# Shaping a minibinder against a SAR202 nucleotidyltransferase domain

The starting design is a helical minibinder of 64 residues. It rests its first and third helices against the target, a nucleotidyltransferase domain-containing protein from the SAR202 cluster.

Target sequence: MPLMIGFSEQRLRILQSELDSIVERLPGLGVIKAFLLNSLYPGVVEKDTSLNLVMIMNDDRPFVRRPDFFYSHLSPSVGVEFLVLTPAELESEYKENSCLALAIRKGEIIHGV

Starting design: MSDDEYLERIEREVYEFMRRALKKYRADGLTRAVQDDVVAYAEEKGLSVPYTLLLARKYIRARQ

The two are predicted to dock like this:
Amino acid sequence: MPLMIGFSEQRLRILQSELDSIVERLPGLGVIKAFLLNSLYPGVVEKDTSLNLVMIMNDDRPFVRRPDFFYSHLSPSVGVEFLVLTPAELESEYKENSCLALAIRKGEIIHGV
Amino acid sequence: MSDDEYLERIEREVYEFMRRALKKYRADGLTRAVQDDVVAYAEEKGLSVPYTLLLARKYIRARQ
């Protein structure tokens, strides 16, 4: 059996390294809690797989402009999608039992215990 | 239907919608017109608007 690391496993390593770097920066950026929505394992990771992150913080900006803050401060080296919600907006998703609430429950808390 | 199958179905349906929306406006990104259509789609389908917009952005990134 070859011991070659496949593209999927190499991509996973790159994504995990970026995730670790981002998580380290989150307290300094004012993030209260954060979630990773993806399952990151070799069987599901492809070349265009991005990190899909939910950031919980106080943010008065229009919803669609909030990710710009993270792109500007973090300059990620892989594809990352940031979804930025206030605590009240997160509570609303839970109250409505939305598909986002489901995605968060199936995801992983990466910051804020 | 499992939770995974449900979320996968939503992603596929949003991607199909996005393909049509970008074609409709001859757009290559999340322009105001595309964004408004995505919001209307999410509301019509009873989907989380924030999540639907995240999937729309994923679709656009995957095309680049």

Binder helix 1 lies along the target's C99, L102, A103 and K106, while S48, in the loop before helix 3, hydrogen bonds to target E93. Helix 3 crosses the target's hydrophobic F63, L83 and L85, then places two arginines beside target E81.

All structures and outcomes here are computed, so prediction, not experiment, decides how each mutant fares. Each mutant is made from, and compared with, the best design so far, called the working design.

## Helix 3 and the contacts around it

What happens when A62F puts a large aromatic side chain near the end of binder helix 3?

The mutant is a poorer predicted binder, and alanine stays. A62 only grazes target D48, whereas phenylalanine lies against D48, S50, G79 and E81. Meanwhile, binder R61 loses its contact with target G79, so the ring may gain its place at a neighbour's expense.

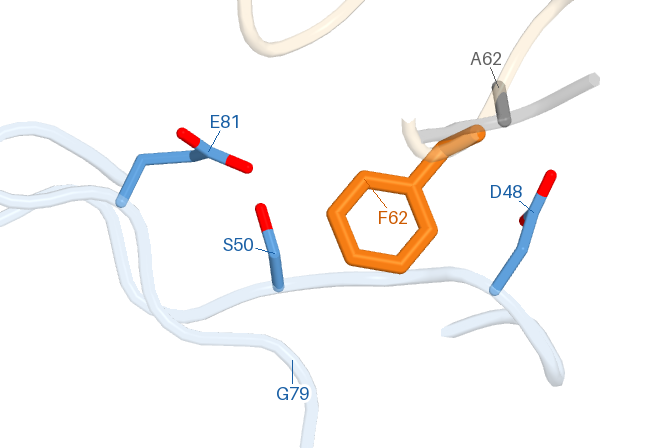
The A62F site, with the old side chain in gray, the new one in orange, and target D48, S50, G79 and E81 in blue. Throughout, dashed lines are the polar contacts of just the one model drawn; only those that persist from model to model count as bonds in the text.

How does the binder's loop respond to S48T, which adds a methyl group?

The modelled interaction gets much weaker. Threonine still touches target E93 but lacks serine's hydrogen bond to it. Binder L47 also parts from target C99, and binder P50 from target L85. The branched side chain probably shifts the loop, so keeping a hydroxyl is not enough to keep its bond.

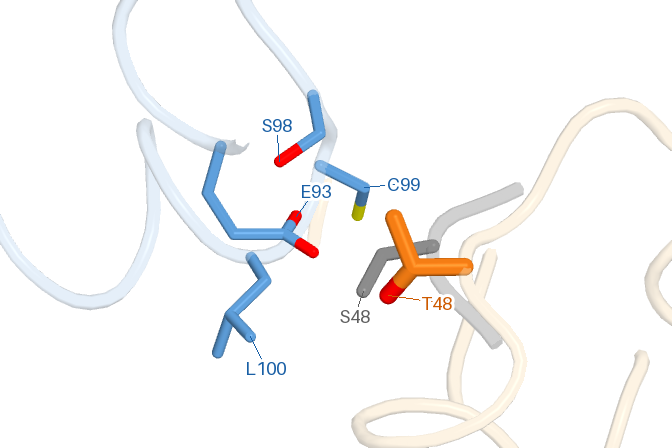
S48T beside target E93, S98, C99 and L100.

What does R61I do by exchanging a charge on helix 3 for a hydrophobic side chain?

It comes out behind in the prediction. Binder R61 hydrogen bonds to target Y71 and the backbone of V80, touches G79 and forms a salt bridge with E81. Isoleucine merely rests against E81, and binder R57 loses its bond to the target's F82 backbone. The missing polar network is the likely cost.

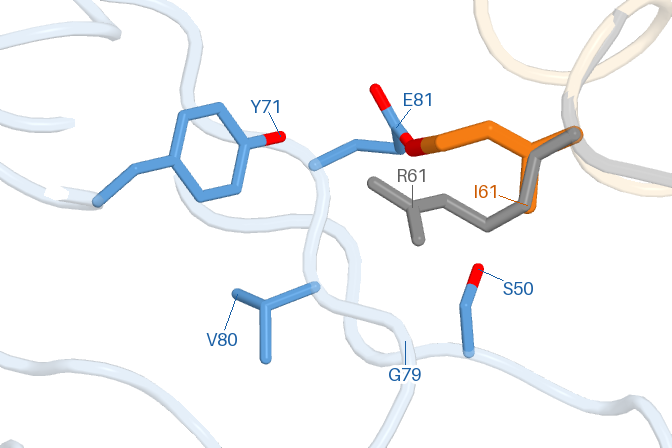
R61I with target S50, Y71, G79, V80 and E81.

How does P50V fare at the start of binder helix 3?

It scores far below the working design. Proline sits against target F63, L83 and L85, but the valine mutant cannot be placed reliably on the target, leaving no new contacts to interpret. One possibility is that valine, short and branched near the backbone, starts this helix less well than proline.

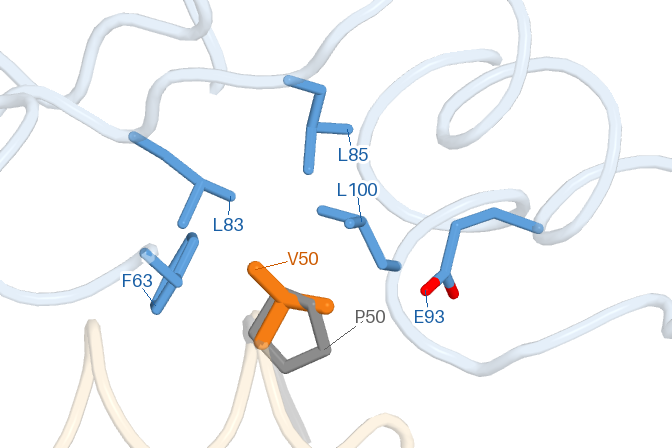
P50V among target F63, L83, L85, E93 and L100.

What follows when I10E introduces an acid into binder helix 1?

The result is a much poorer predicted binder. Glutamate touches target C99 just as isoleucine does, but binder L47 loses its contact with that cysteine. A carboxylate is costly to remove from water, and it plausibly unsettles this small hydrophobic cluster.

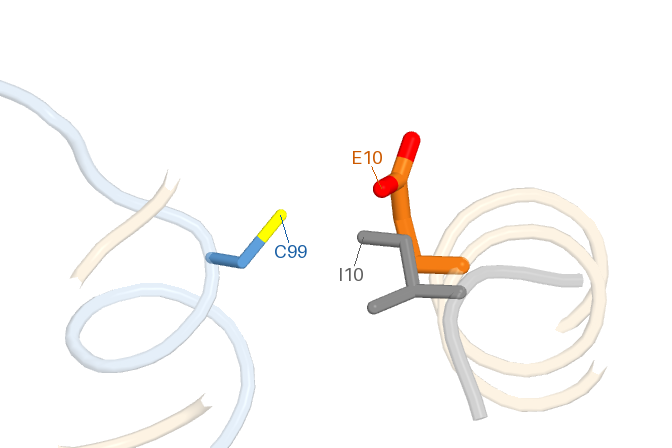
I10E next to target C99.

What about S48Y, which moves the binder loop's hydroxyl onto an aromatic ring?

This mutant comes out far behind in the prediction, so the working design is still the starting sequence. No dependable pose emerges to show what becomes of the hydrogen bond to target E93. Together with the threonine result, this suggests that the loop has little tolerance for added bulk.

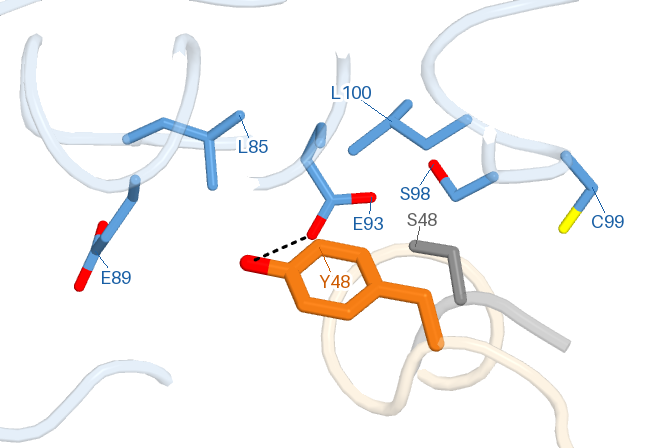
S48Y near target L85, E89, E93 and C99.

How does P50R, a long, positively charged side chain at the start of helix 3, affect the design?

The modelled interaction gets stronger, and P50R enters the working design. Arginine keeps proline's contact with target F63, gives up L83 and L85, and forms salt bridges with E89 and E93. Its hydrocarbon stem and charged tip appear to suit a hydrophobic patch with an acidic rim. Elsewhere, binder L54 and R61 settle against target E81, while binder R57 loses its bond to the F82 backbone.

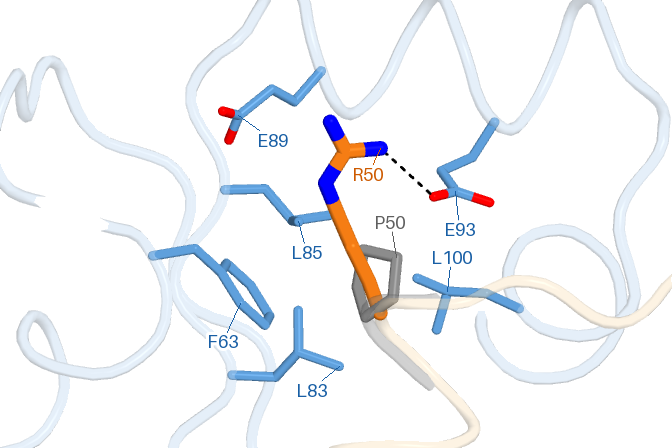
P50R with target F63, L83, L85, E89 and E93.

## Across the target's strands and acidic rim

What comes of L54F, which places a ring in the middle of binder helix 3?

The mutant is a better predicted binder, so L54F is carried forward alongside P50R. Leucine touches target E81 and L83, and phenylalanine adds N52 and F82, probably covering the strands more fully.

The surroundings adjust too. Binder Q35 and L53 meet target V64, and binder R57 forms a salt bridge with target D68. In exchange, binder R50 loses its salt bridge to E89, and R61 its links to G79 and the V80 backbone.

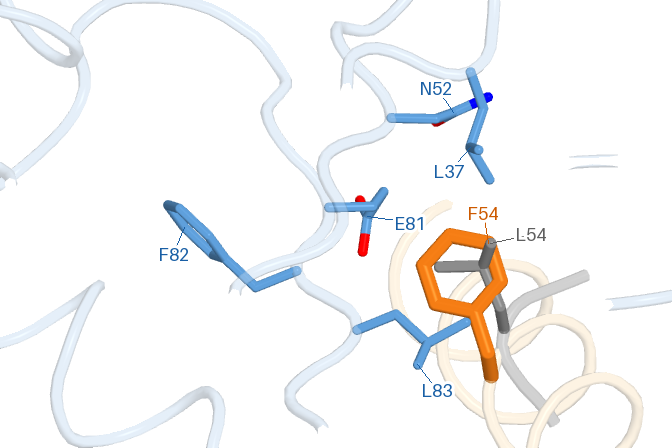
L54F against target L37, N52, E81, F82 and L83.

Does adding a hydroxyl to that ring, F54Y, make a difference?

The prediction is about level, and phenylalanine is retained. Tyrosine keeps the contacts with target E81, F82 and L83 but loses N52. This suggests that aromatic coverage of the strand matters more than touching N52.

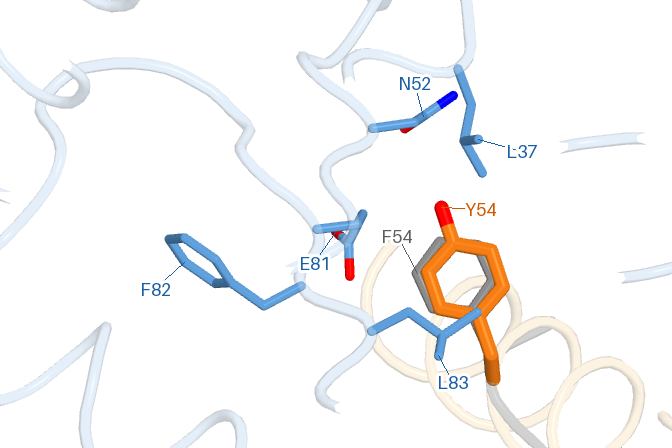
F54Y with target L37, N52, E81, F82 and L83.

How does R50Y fare, trading the binder's charge for a polar ring?

It scores about the same as the working design, which keeps arginine. Tyrosine gives up the salt bridge with target E93, but lies against F63, L85, E89 and E93 and hydrogen bonds to E89. Positive charge thus seems optional, provided the side chain can engage the acidic rim another way.

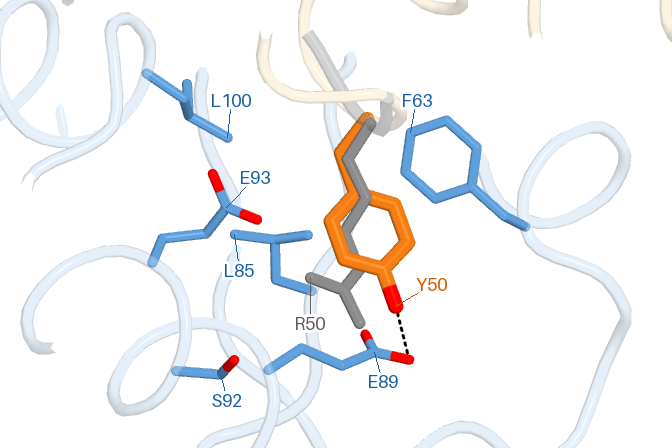
R50Y among target F63, L85, E89 and E93.

What happens when F54R replaces the ring over the strands with a charged group?

The modelled interaction becomes far weaker. Arginine hydrogen bonds to target N52 and still touches L83, but loses phenylalanine's contacts with E81 and F82. It forms no salt bridge with the nearby E81, so the binder probably sacrifices good packing for a poorly compensated charge.

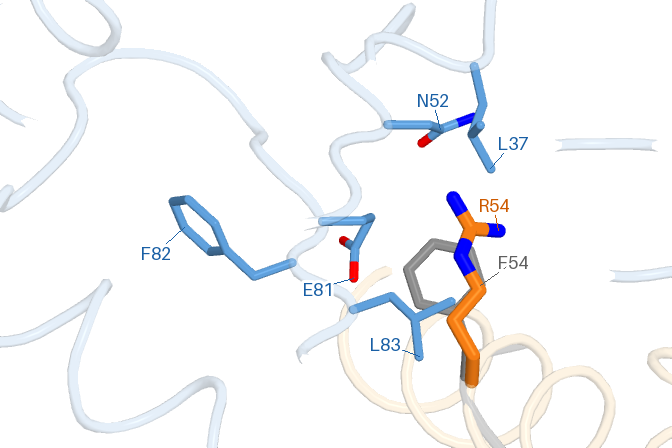
F54R beside target N52, E81, F82 and L83.

## Side chains on all three helices

What is the effect of A33D, an added acid on binder helix 2?

The prediction hardly moves, and the substitution is not kept. Neither alanine nor aspartate makes a lasting contact with the target, which likely explains the indifference.

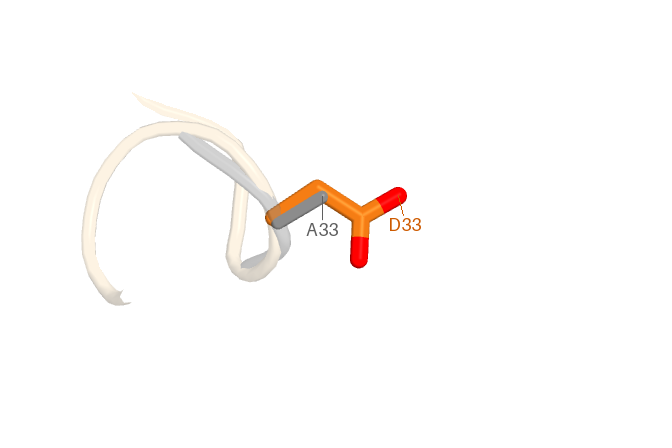
A33D on the binder, with no target residue close enough to be drawn.

How does the larger side chain of L53F sit on binder helix 3?

The mutant comes out roughly even, so leucine remains. Both side chains touch target F63 and V64. Unlike the ring at binder position 54, this one finds no additional partners.

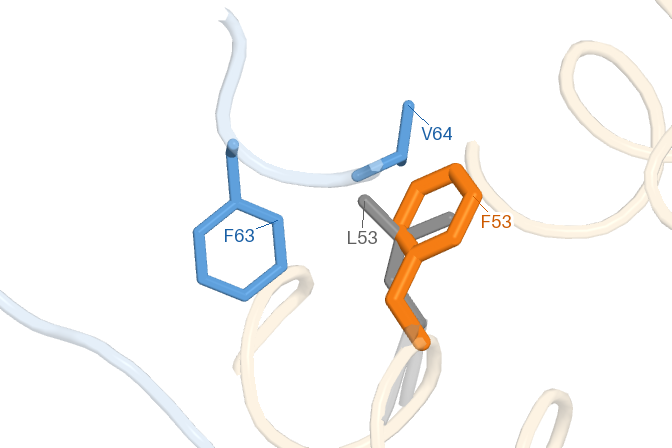
L53F next to target F63 and V64.

What does shortening a side chain on binder helix 1, L7V, do?

It scores below the working design. Leucine reaches target L102 and A103, whereas valine has no consistent contact with the target. Valine is hydrophobic too, but apparently too short to span the gap between the helices.

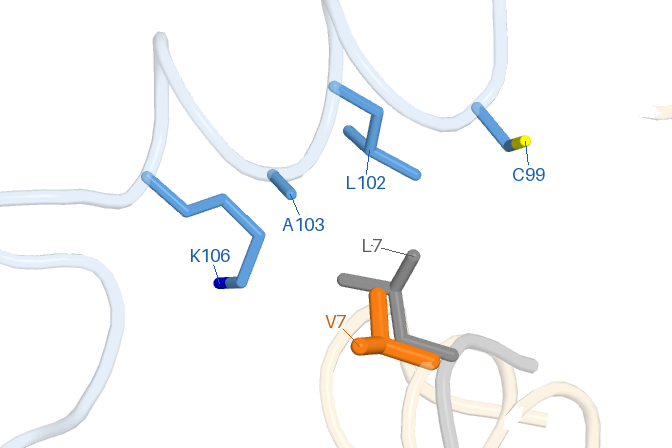
L7V facing target C99, L102, A103 and K106.

Does lengthening an acid on the same helix, D4E, change the outcome?

The modelled interaction is about as strong as before, and aspartate stays. Either acid forms a salt bridge with target K106. Binder D3 gains one with that lysine as well, but such pairs may add little where water competes for the charges.

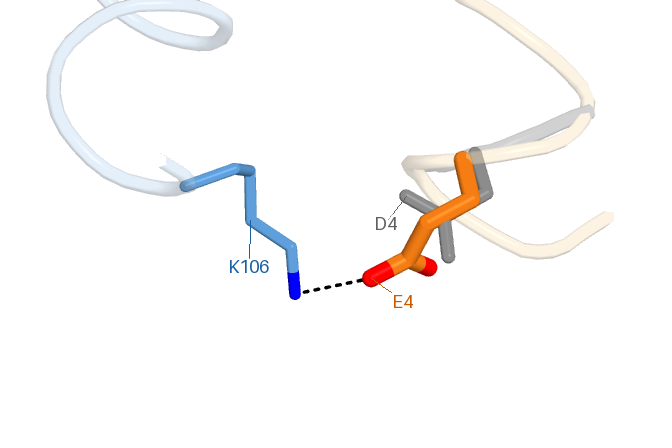
D4E beside target K106.

What results from R50I, a purely hydrophobic option at the start of helix 3?

It is a poorer predicted binder. Isoleucine touches target F63, L83, L85, E89 and L100, but arginine's salt bridge with E93 disappears, and binder Y51 loses target A103. Broader packing does not seem to replace the polar link to the rim that arginine and tyrosine each supply.

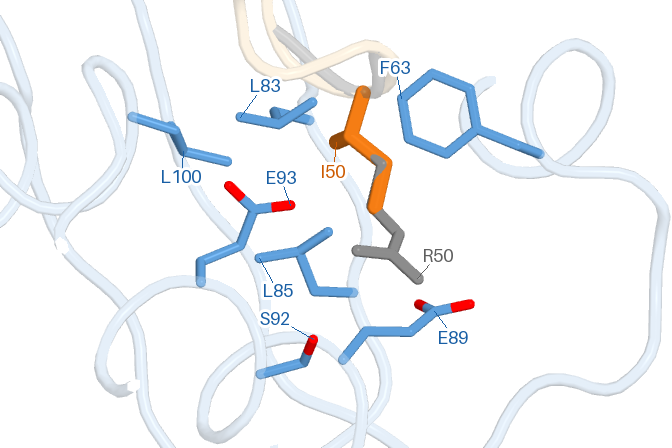
R50I among target F63, L83, L85, E89, E93 and L100.

How does the flexible, unbranched side chain of L53M compare?

It scores on a par with the working design and is not adopted. Methionine meets target F63 and V64, as leucine and phenylalanine do. This binder position appears to accept hydrophobic side chains of several shapes.

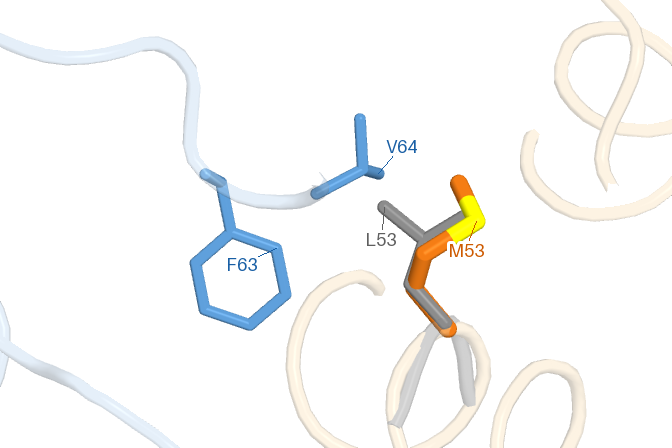
L53M with target F63 and V64.

What happens when L7F sets a ring between binder helix 1 and the target?

The prediction is essentially unchanged, and leucine is kept. Phenylalanine adds target C99 and K106 to leucine's L102 and A103, and binder Y6 gains C99. However, binder D3, I10 and Y51 lose their contacts with target L102, C99 and A103, respectively. The gains and losses plausibly cancel.

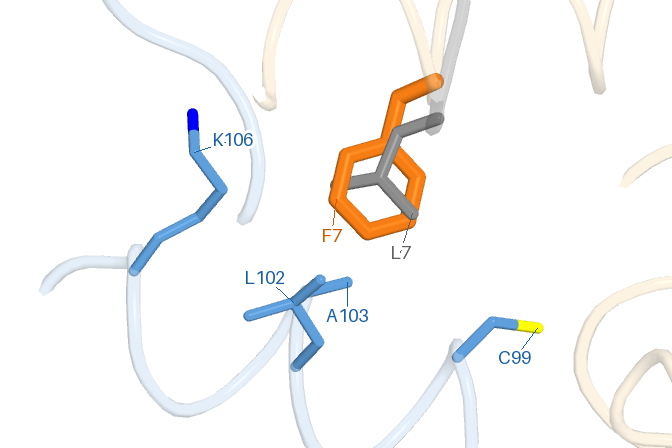
L7F against target C99, L102, A103 and K106.

## The whole interface

The best design overall carries P50R and L54F. It is a far better predicted binder than the starting design, and its interface is modelled with confidence.

Final design: MSDDEYLERIEREVYEFMRRALKKYRADGLTRAVQDDVVAYAEEKGLSVRYTLFLARKYIRARQ

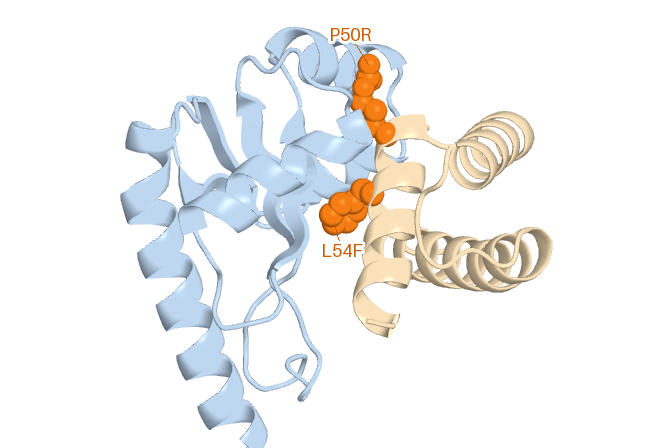
The final complex, with the target in pale blue, the binder in pale orange and the side chains changed by P50R and L54F as orange spheres.

The predictions favor a binder whose third helix matches the changing chemistry beneath it. Position 50 does best with a long side chain that touches target F63 and offers a polar tip to E89 or E93, as arginine and tyrosine do. Position 54 prefers phenylalanine or tyrosine over target E81, F82 and L83. Leucine, phenylalanine and methionine serve about equally at 53, while arginine at 61 supplies polar bonds to target Y71 and E81.

On the other side, the predictions favor a small serine at binder position 48, bonded to target E93. Binder L7, I10, L47 and Y51 provide hydrophobic cover for the target helix around C99 to A103, with position 7 needing at least leucine's reach. Either acid at position 4 pairs with target K106.

The computed results argue against added bulk at binder positions 48 and 62, valine or isoleucine at 50, isoleucine at 61, and swapping a packing residue for a charged one at 10 or 54. Extra contacts alone are a poor guide, because each new side chain must also be weighed against the contacts that it and its neighbours give up.